# Reading a Nanobody Interface on Ribosomal Protein L17

## The starting pose

The target is 50S ribosomal protein L17 from the Parcubacteria group, a component of the large ribosomal subunit. The binder is a nanobody, a single antibody domain that reaches its target mainly through three loops, CDR1, CDR2 and CDR3.

Target sequence: MRHRKKGRLLHRKSGERTSLIRGLMRSLVLYKTIITTEARGKELRPHLEQLITKERRGTLPLHREVMAAIGKDAAKKIKEEILPALGDRRGGYLRIIKMGSRKSDASRMVQVRFIE

Starting binder sequence: QVQLQESGGGLVQAGGSLRLSCVASGRIDIGYAFVWFRQAPGKERKFVAAIQFGITEYAESVKGRFTISRDNAKNTVHLQMNSLKPEDTAVYYCHSYDLRTGKQYWGKGTQVTVSS

Predicted starting complex, target first:
């Protein structure tokens, strides 16, 4: 056996970024709206939409993946509140609303919220 | 209506620390996000740090050196700035965003100057 533990330690920056994105996704699910940078908003959108799709499929393993990513209360809210409100809509669950008047790179702030 | 007042700026040598404060007047609750921006001379205003729902977010250039915090009892948001570099020299602005209504408020800014 060789580098299994070491390989995971080498990805600590990735784990910290994943934790930040998960925290943002969790807040978005719990409160239906957040602000963040444009870059982070665009990054989190596909990840959260994937979690919503997993919860829509509804198998126990997929539900556990969602809970592991954003917590039990957020997973429950997707299942019991967000999915019913979305109905049969496939994709496009989130809007990214640019804040301010300037076109910007990663420094621009956006509001991310659920459609409807 | 919310009004924001920054304080705590000044001149400091590289490696030093400053603590910025942003006092909000008016009615502030959990539905308000707070953001620090900074603007160096001749440059565009850039995101520094945000706090909302207990979640903090940082620009990559300040991560590990700056800490944003919120004191709800005093309606105050702080930015603790450690290990300051000349590149941190800027006017720092406090910004708030009412997540429910979309209304935004800006402070007047406080100057931070980091000398070599």
């Amino acid at each position: 056996m060789r580098h299994r533990k070491k390989g995971r330690l080498l990805h600590r920056k990735s784990g910290e970024r994943t934790s930040l994105i998960r925290g943002l996704m969790r807040s978005l699910v719990l409160y239906k709206t957040i602000i963040t940078t444009e870059a982070r908003g665009k990054e989190l959108r596909p990840h959260l939409e994937q979690l919503i799709t997993k919860e829509r499929r509804g198998t126990l393993p997929l539900h556990r993946e969602v809970m592991a990513a954003i917590g039990k209360d957020a997973a429950k809210k997707i299942k019991e509140e967000i999915l019913p409100a979305l109905g049969d809509r496939r994709g496009g669950y989130l809007r990214i609303i640019k804040m301010g008047s300037r076109k910007s790179d990663a420094s621009r702030m956006v509001q991310v919220r659920f459609i409807e | 209506q919310v009004q924001l007042q920054e304080s705590g700026g000044g001149l400091v040598q590289a490696g030093g620390s400053l603590r910025l404060s942003c006092v909000a007047s008016g009615r502030i609750d959990i539905g308000y996000a707070f953001v620090w921006f900074r603007q160096a001379p001749g440059k565009e205003r850039k995101f520094v740090a945000a706090i909302q729902f207990g979640i903090t977010e940082y620009a990559e250039s300040v991560k590990g050196r700056f800490t944003i915090s919120r004191d709800n009892a005093k309606n105050t948001v702080h930015l603790q700035m450690n290990s300051l570099k000349p590149e941190d020299t800027a006017v720092y602005y406090c910004h708030s965003y009412d997540l429910r209504t979309g209304k935004q408020y800006w402070g007047k800014g406080t100057q931070v100057t980091v000398s070599s």

Residues are numbered sequentially along each chain, not by an antibody scheme. Structures and outcomes alike are computed: "tighter" and "looser" reflect how modelled interfaces score, and nothing here is measured.

In the starting model, CDR2 lies over a target helix and the strand that follows it. Phe53 touches the target's Ser27 and Tyr31, Ile55 touches Leu24, Gln52 reaches Ile34 and Ile35, and Glu57 pairs with Arg40. In CDR3, Tyr97 covers Ile35, Met99 and Gln111, while Leu99 meets Thr33 and Ile34. Ala33 of CDR1 sits against Ile35, and framework residues Phe37 and Phe47 rest near Met109.

Each variant is built on the best design so far, the parent sequence, and replaces it only if predicted to bind tighter.

## CDR2 over the helix

Take Ile55 to Ser first. The isoleucine rests its greasy side chain on the target's Leu24. Provided this mutation is present, the binder's hold on the target is predicted to loosen greatly. The model no longer settles on a trustworthy placement. Serine is small and polar, so it probably gives Leu24 too little hydrophobic contact.

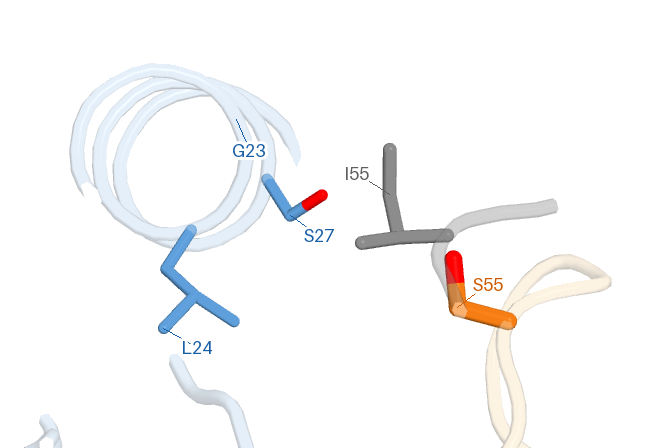
Ile55 to Ser, with the old side chain in gray, the new one in orange, and the target's Gly23, Leu24 and Ser27 in blue. Here and below, any dashes link polar atoms that lie close in one sampled model; the text follows the consensus of the predictions, so the two can differ.

Next comes Phe53 to Gly. The phenylalanine ring lies against the target's Ser27 and Tyr31. Flagging Phe53 to Gly: probably far looser than the parent sequence. No dependable pose emerges, and the likely reason is simple, since glycine has no side chain to replace the ring.

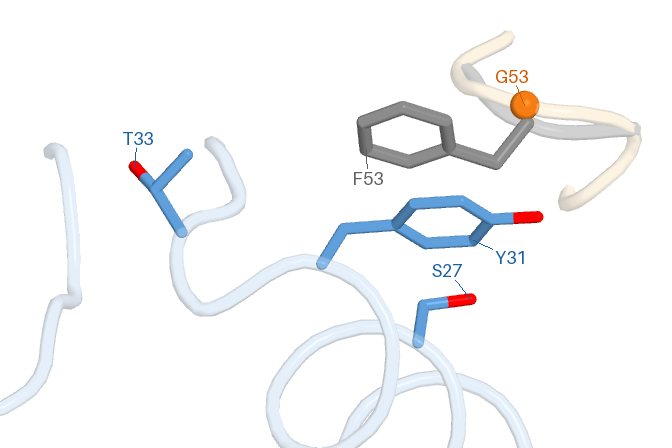
Phe53 to Gly, laid onto the earlier design's pose, beside the target's Ser27, Tyr31 and Thr33.

## CDR3 and CDR1 against the strands

Gln104 to Ala is a change near the end of CDR3, where the glutamine makes only slight contact with the target's Met99. The variant is likely to bind the target far less avidly than the parent sequence. The predicted complex loses its definition, and so slight a contact does not explain so large an effect.

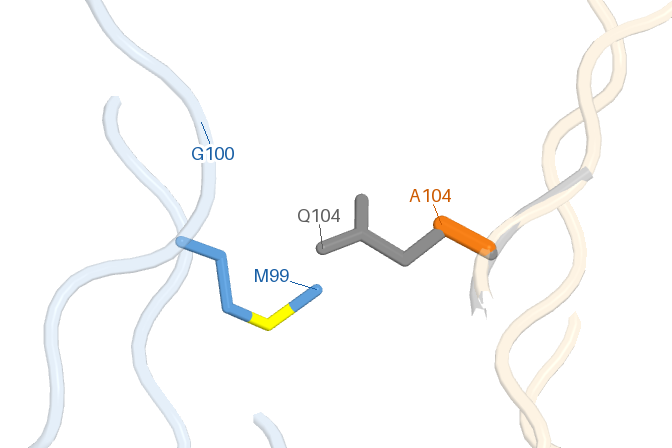
Gln104 to Ala, laid onto the earlier design's pose, near the target's Met99 and Gly100.

Three mutations now arrive together: Val35 to Asn, Leu99 to Ser and Gln104 to Leu. In the parent sequence, Leu99 packs against the target's Thr33 and Ile34, while Val35 and Gln104 lightly touch Ile35 and Met99. With all three present, the binder's hold is predicted to loosen greatly, and its placement becomes unreliable. Polar side chains at 35 and 99 probably suit this greasy patch poorly, though the three effects cannot be separated.

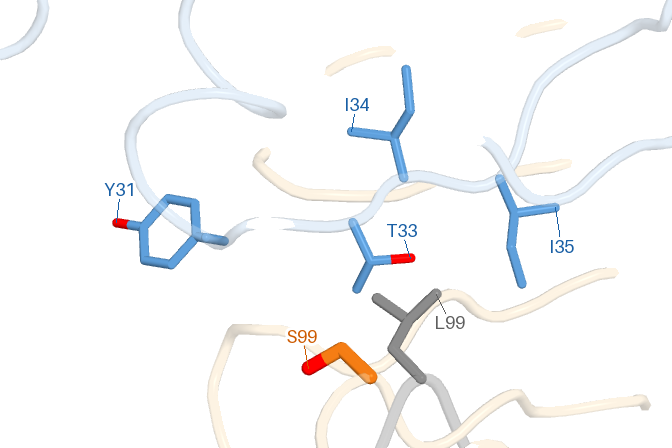
Leu99 to Ser, with the target's Tyr31, Thr33, Ile34 and Ile35.

Another trio follows: Ala33 to Lys, Val35 to Ile and Leu99 to Tyr. Ala33 sits against the target's Ile35, Val35 grazes the same residue, and Leu99 covers Thr33 and Ile34. Flagging this trio: probably much looser than the parent sequence. The model finds no convincing pose. One plausible cause is the long, charged lysine replacing a small alanine beside Ile35, but no single change can be blamed.

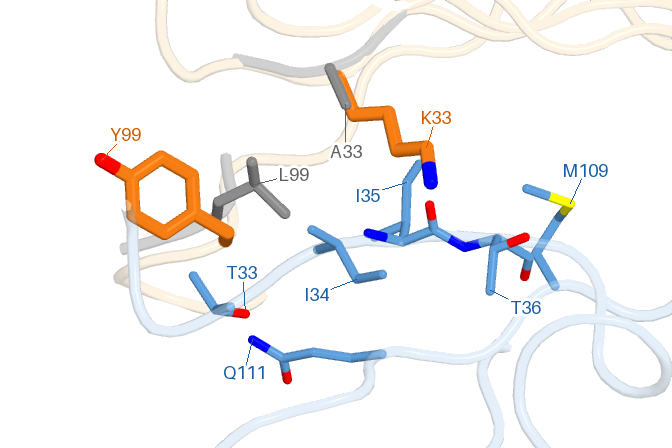
Leu99 to Tyr and Ala33 to Lys, laid onto the earlier design's pose, with the target's Thr33, Ile34, Ile35, Thr36, Met109 and Gln111.

The next variant combines Gly31 to Phe, Ile55 to Val and Tyr97 to Phe. Gly31 has no steady contact with the target. Ile55 packs on Leu24, and Tyr97 packs on Ile35, Met99 and Gln111 while also hydrogen-bonding to Gln111. The triple variant is likely to bind the target far more avidly than the parent sequence, so all three mutations are carried forward.

Phe31 now packs on the target's Tyr31. Val55 lightly touches Gly23, Leu24 and Ser27, and Phe97 keeps its packing but gives up the hydrogen bond. Elsewhere, the binder's Ile30 gains contact with Tyr31, His95 with Met99, and the backbone of Tyr58 bonds to Arg40. The added aromatic contact at Tyr31 probably helps, but the credit stays shared.

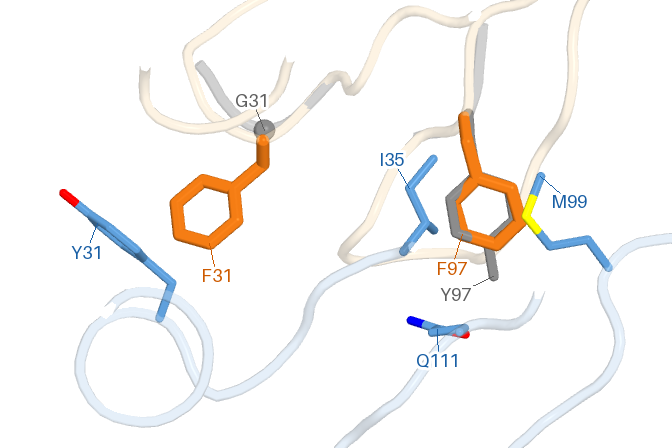
Tyr97 to Phe and Gly31 to Phe, with the target's Tyr31, Ile35, Met99 and Gln111.

## CDR2 and its neighbors

Consider Glu57 to Val on the new parent sequence. Glu57 packs on the target's Thr36 and Arg40, hydrogen-bonds to Thr36 and forms a salt bridge with Arg40. Provided the valine is present, the binder's hold is predicted to loosen greatly, with no reliable pose. Valine has no charge with which to answer Arg40, which is the likely cost.

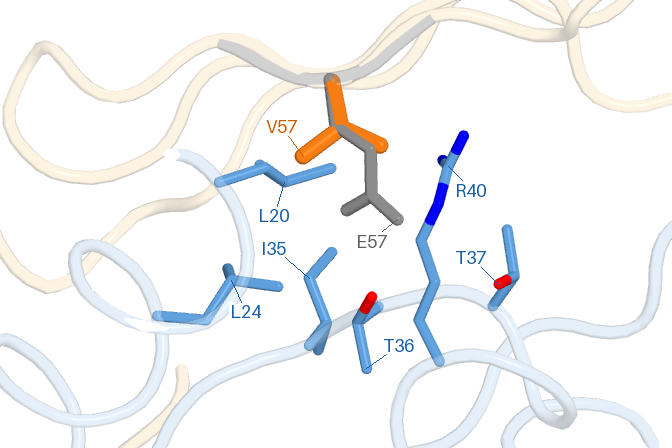
Glu57 to Val, laid onto the earlier design's pose, with the target's Leu20, Leu24, Ile35, Thr36, Thr37 and Arg40.

Phe53 to Asn, Glu57 to Leu and Phe97 to Tyr come as a set. Phe53 now covers the target's Ser27, Tyr31 and Ile34; Glu57 holds Thr36 and Arg40; Phe97 packs on Ile35, Met99 and Gln111. Flagging this set: probably far looser than the parent sequence. The binding pose is uncertain. Leucine, like valine, cannot form the salt bridge, though the other two changes may contribute.

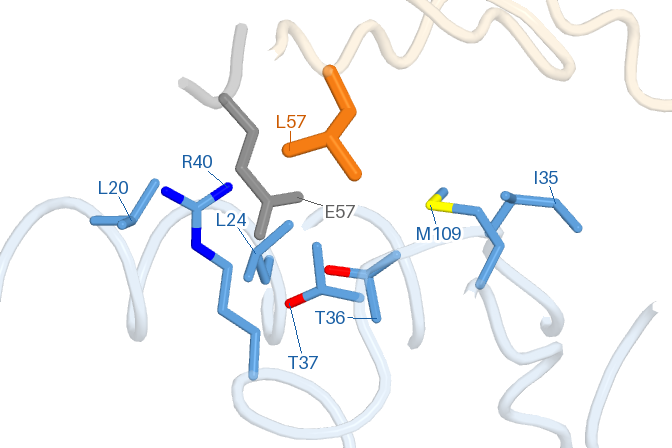
Glu57 to Leu, with the target's Leu20, Leu24, Ile35, Thr36, Thr37, Arg40 and Met109.

Now change Thr56 to Ile, Tyr58 to Val and Arg100 to Tyr. Thr56 skims the target's Leu20, Tyr58 bonds to Arg40 through its backbone, and Arg100 has no steady contact. This variant is likely to bind the target far less avidly than the parent sequence, and its pose cannot be trusted. The known contacts offer no clear reason.

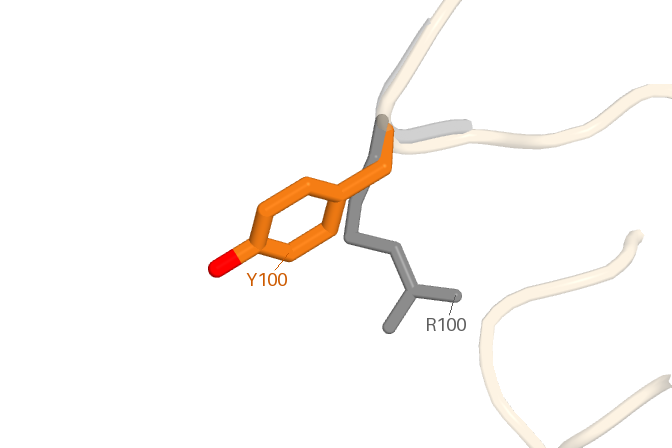
Arg100 to Tyr, laid onto the earlier design's pose, with no target residue close enough to be drawn.

Glu57 to Lys, Tyr58 to Gln and His95 to Met are tried together. Glu57 pairs with the target's Arg40, the backbone of Tyr58 bonds to the same arginine, and His95 packs on Met99. With these mutations, the binder's hold is predicted to loosen greatly, and the modelled interface is no longer well defined. Lysine probably repels Arg40, since both are positively charged, but the trio leaves each share unknown.

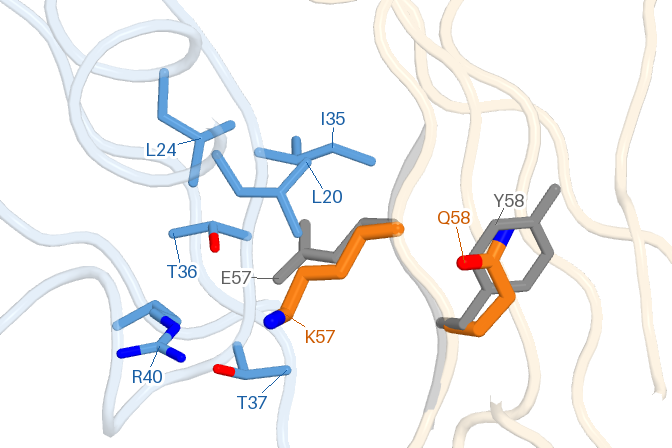
Glu57 to Lys and Tyr58 to Gln, with the target's Leu20, Leu24, Ile35, Thr36, Thr37 and Arg40.

The next set is Phe53 to Leu, Val55 to Ile and Glu57 to Leu. Phe53 packs on the target's Ser27, Tyr31 and Ile34, Val55 brushes Gly23, Leu24 and Ser27, and Glu57 binds Thr36 and Arg40. Flagging the combination: probably much looser than the parent sequence, without a settled pose. Losing the charge at 57 is again a likely contributor. Whether isoleucine at 55 matters remains open.

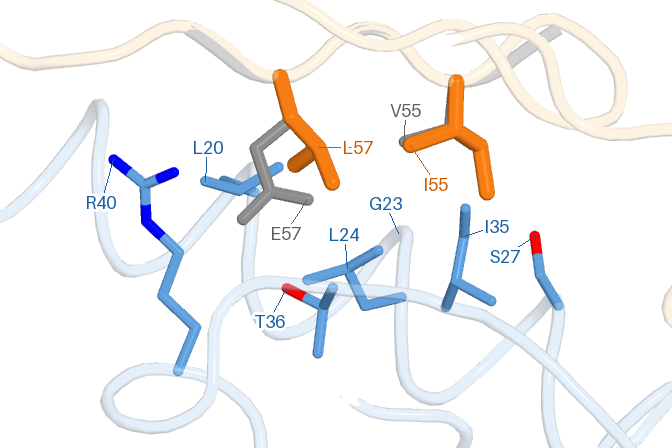
Glu57 to Leu and Val55 to Ile, laid onto the earlier design's pose, with the target's Leu20, Gly23, Leu24, Ser27, Ile35, Thr36 and Arg40.

Ile30 to Arg joins Phe53 to Leu and Glu57 to Leu. Ile30 and Phe53 both pack on the target's Tyr31, and Glu57 holds Arg40. The variant is likely to bind the target far less avidly than the parent sequence, and its placement is doubtful. Leucine's missing charge at 57 fits this result too, but the arginine at 30 cannot be judged separately.

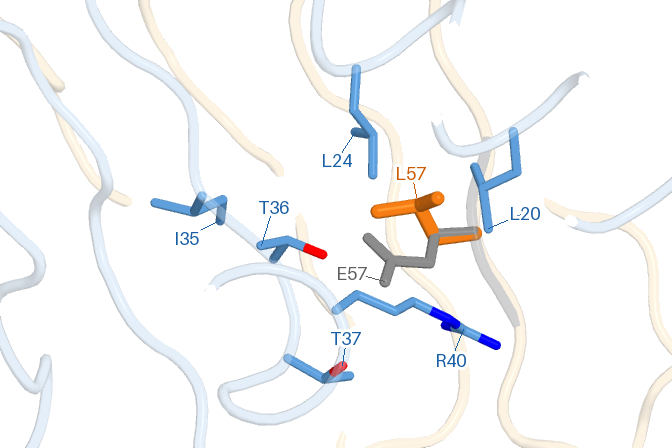
Glu57 to Leu, laid onto the earlier design's pose, with the target's Leu20, Leu24, Ile35, Thr36, Thr37 and Arg40.

## CDR1 and CDR3, with CDR2 between

Ile28 to Thr, Gly102 to Glu and Lys103 to Val alter three positions that have no steady contact with the target. With all three present, the binder's hold is predicted to loosen greatly, and no firm pose appears. The contacts do not explain why.

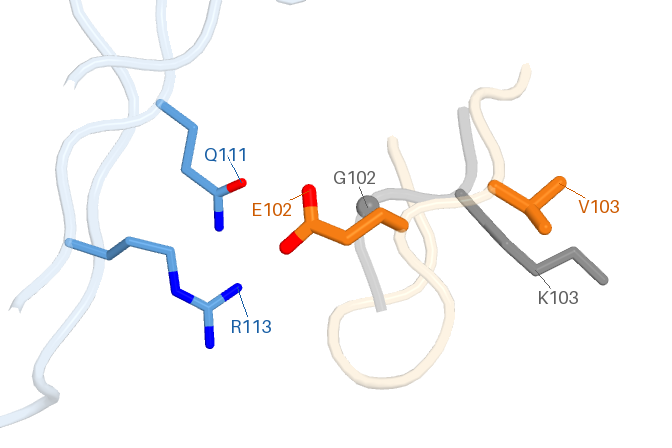
Gly102 to Glu and Lys103 to Val, laid onto the earlier design's pose, near the target's Gln111 and Arg113.

Ile28 to Thr returns, now with Phe31 to Gly and Phe97 to Tyr. Ile28 lacks a steady contact, Phe31 packs on the target's Tyr31, and Phe97 covers Ile35, Met99 and Gln111. Flagging this trio: probably far looser than the parent sequence, with an unreliable pose. Glycine takes away the ring facing Tyr31, a plausible part of the loss, though not an isolated one.

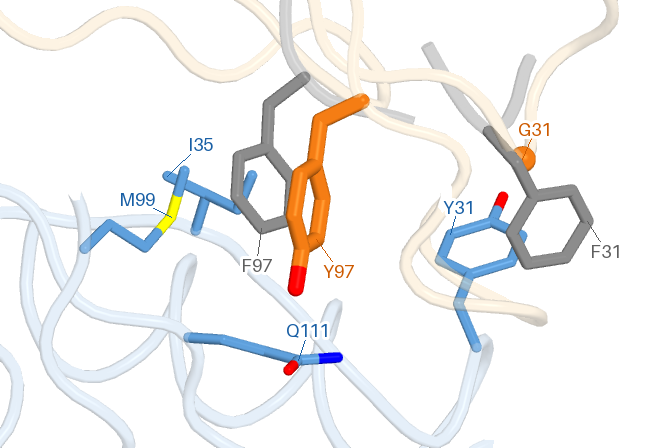
Phe97 to Tyr and Phe31 to Gly, with the target's Tyr31, Ile35, Met99 and Gln111.

Glu57 to Gly stands alone. The glutamate still packs on the target's Thr36 and Arg40, with its hydrogen bond and salt bridge. The glycine variant is likely to bind the target far less avidly than the parent sequence, and the model cannot place it securely. Glycine has no side chain, so it probably forfeits both polar links.

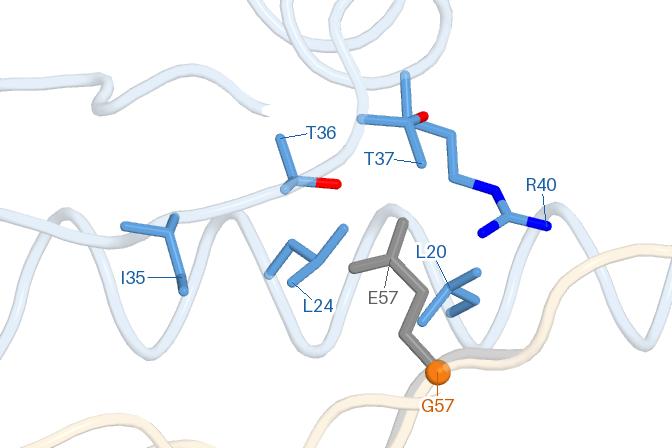
Glu57 to Gly, laid onto the earlier design's pose, with the target's Leu20, Leu24, Ile35, Thr36, Thr37 and Arg40.

Val35 to Ile, Phe53 to Trp and Phe97 to Tyr enlarge three side chains. Val35 grazes the target's Ile35, Phe53 lies on Ser27, Tyr31 and Ile34, and Phe97 packs on Ile35, Met99 and Gln111. With this set in place, the binder's hold is predicted to loosen greatly, and confidence in the pose disappears. The added bulk may crowd a close fit, but the changes are not separated.

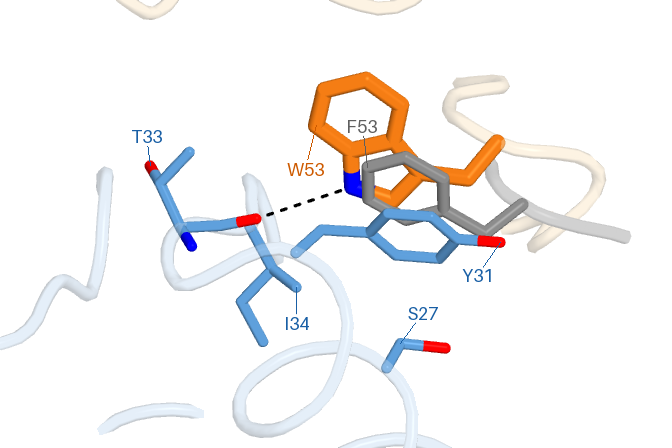
Phe53 to Trp, with the target's Ser27, Tyr31, Thr33 and Ile34.

Ile30 to Thr, Phe53 to Leu and Gln104 to Leu come next. Ile30 and Phe53 pack on the target's Tyr31, while the side chain of Gln104 now hydrogen-bonds to the backbone of Met99. Flagging this group: probably much looser than the parent sequence, again with no dependable placement. Leucine at 104 cannot make that hydrogen bond, which may be part of the cause.

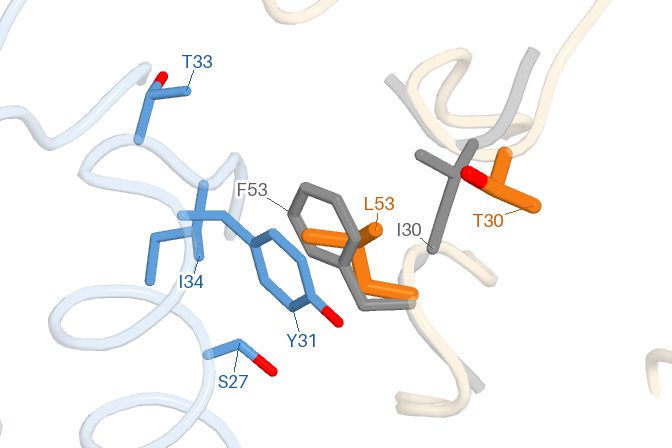
Phe53 to Leu and Ile30 to Thr, laid onto the earlier design's pose, with the target's Ser27, Tyr31, Thr33 and Ile34.

Finally, Phe31 to Tyr is tested by itself. The phenylalanine packs on the target's Tyr31. The tyrosine variant is likely to bind the target more avidly than the parent sequence, a plain gain, and the mutation is kept. The binder's Tyr31 still packs on the target's Tyr31 and now reaches Thr33 as well, while His95 loses its contact with Met99. Tyrosine keeps the aromatic ring and adds a polar hydroxyl, which probably suits this mixed surface.

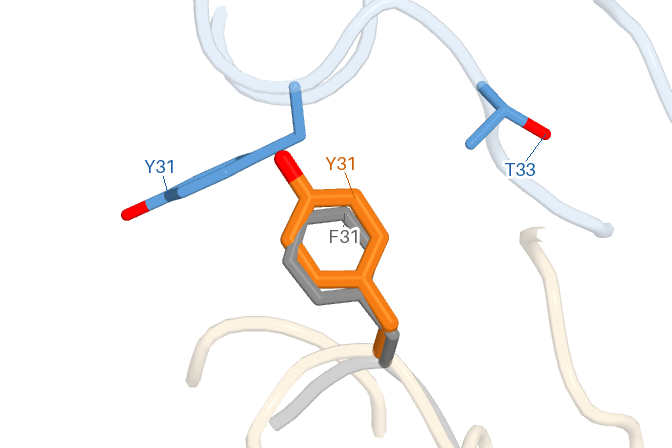
Phe31 to Tyr, with the target's Tyr31 and Thr33.

## The complete interface

The best design carries Gly31 to Tyr, Ile55 to Val and Tyr97 to Phe relative to the start, and is predicted to bind far more tightly than it.

Final binder sequence: QVQLQESGGGLVQAGGSLRLSCVASGRIDIYYAFVWFRQAPGKERKFVAAIQFGVTEYAESVKGRFTISRDNAKNTVHLQMNSLKPEDTAVYYCHSFDLRTGKQYWGKGTQVTVSS

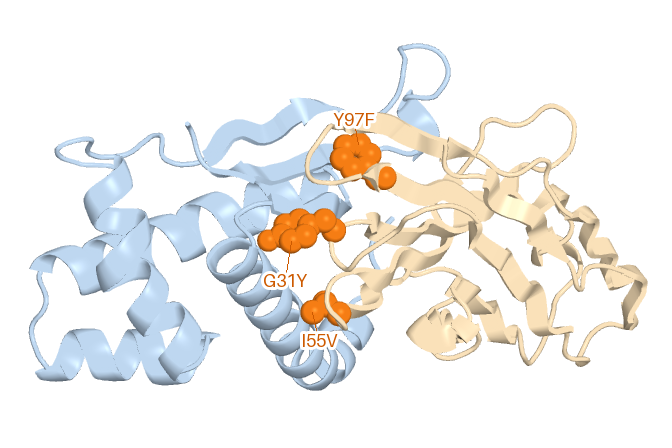
The whole final complex, with the target in pale blue, the binder in pale orange, and the side chains that differ from the start as orange spheres.

## What this target wants from a binder

The predictions favor an acidic side chain at 57, facing the target's Arg40 and Thr36. This is the best-supported lesson: valine and glycine each lose heavily alone, and leucine and lysine appear only in losing combinations.

At 31, they favor an aromatic residue against the target's Tyr31. Tyrosine beats phenylalanine in a direct comparison, while the step from glycine to phenylalanine comes with other changes. Phe53 serves the same region. Glycine there is costly alone, while asparagine, leucine and tryptophan are tested only in company.

Position 55 calls for a modest hydrophobic side chain near Leu24, and serine is best avoided. The choice between valine and isoleucine is unresolved. Position 97 wants an aromatic ring over Ile35, Met99 and Gln111, but phenylalanine and tyrosine are never compared alone.

Gln104 is worth keeping, since alanine alone is costly. Leu99 and Ala33 fit the greasy strand surface, and polar or bulky replacements there fare poorly, though always alongside other mutations. Gln52, Phe37 and Phe47 also contribute contacts, but are never varied. The salt bridges from Glu60 to the target's Lys13 and from Lys63 to its Glu16 are likewise untested, and merely look worth preserving.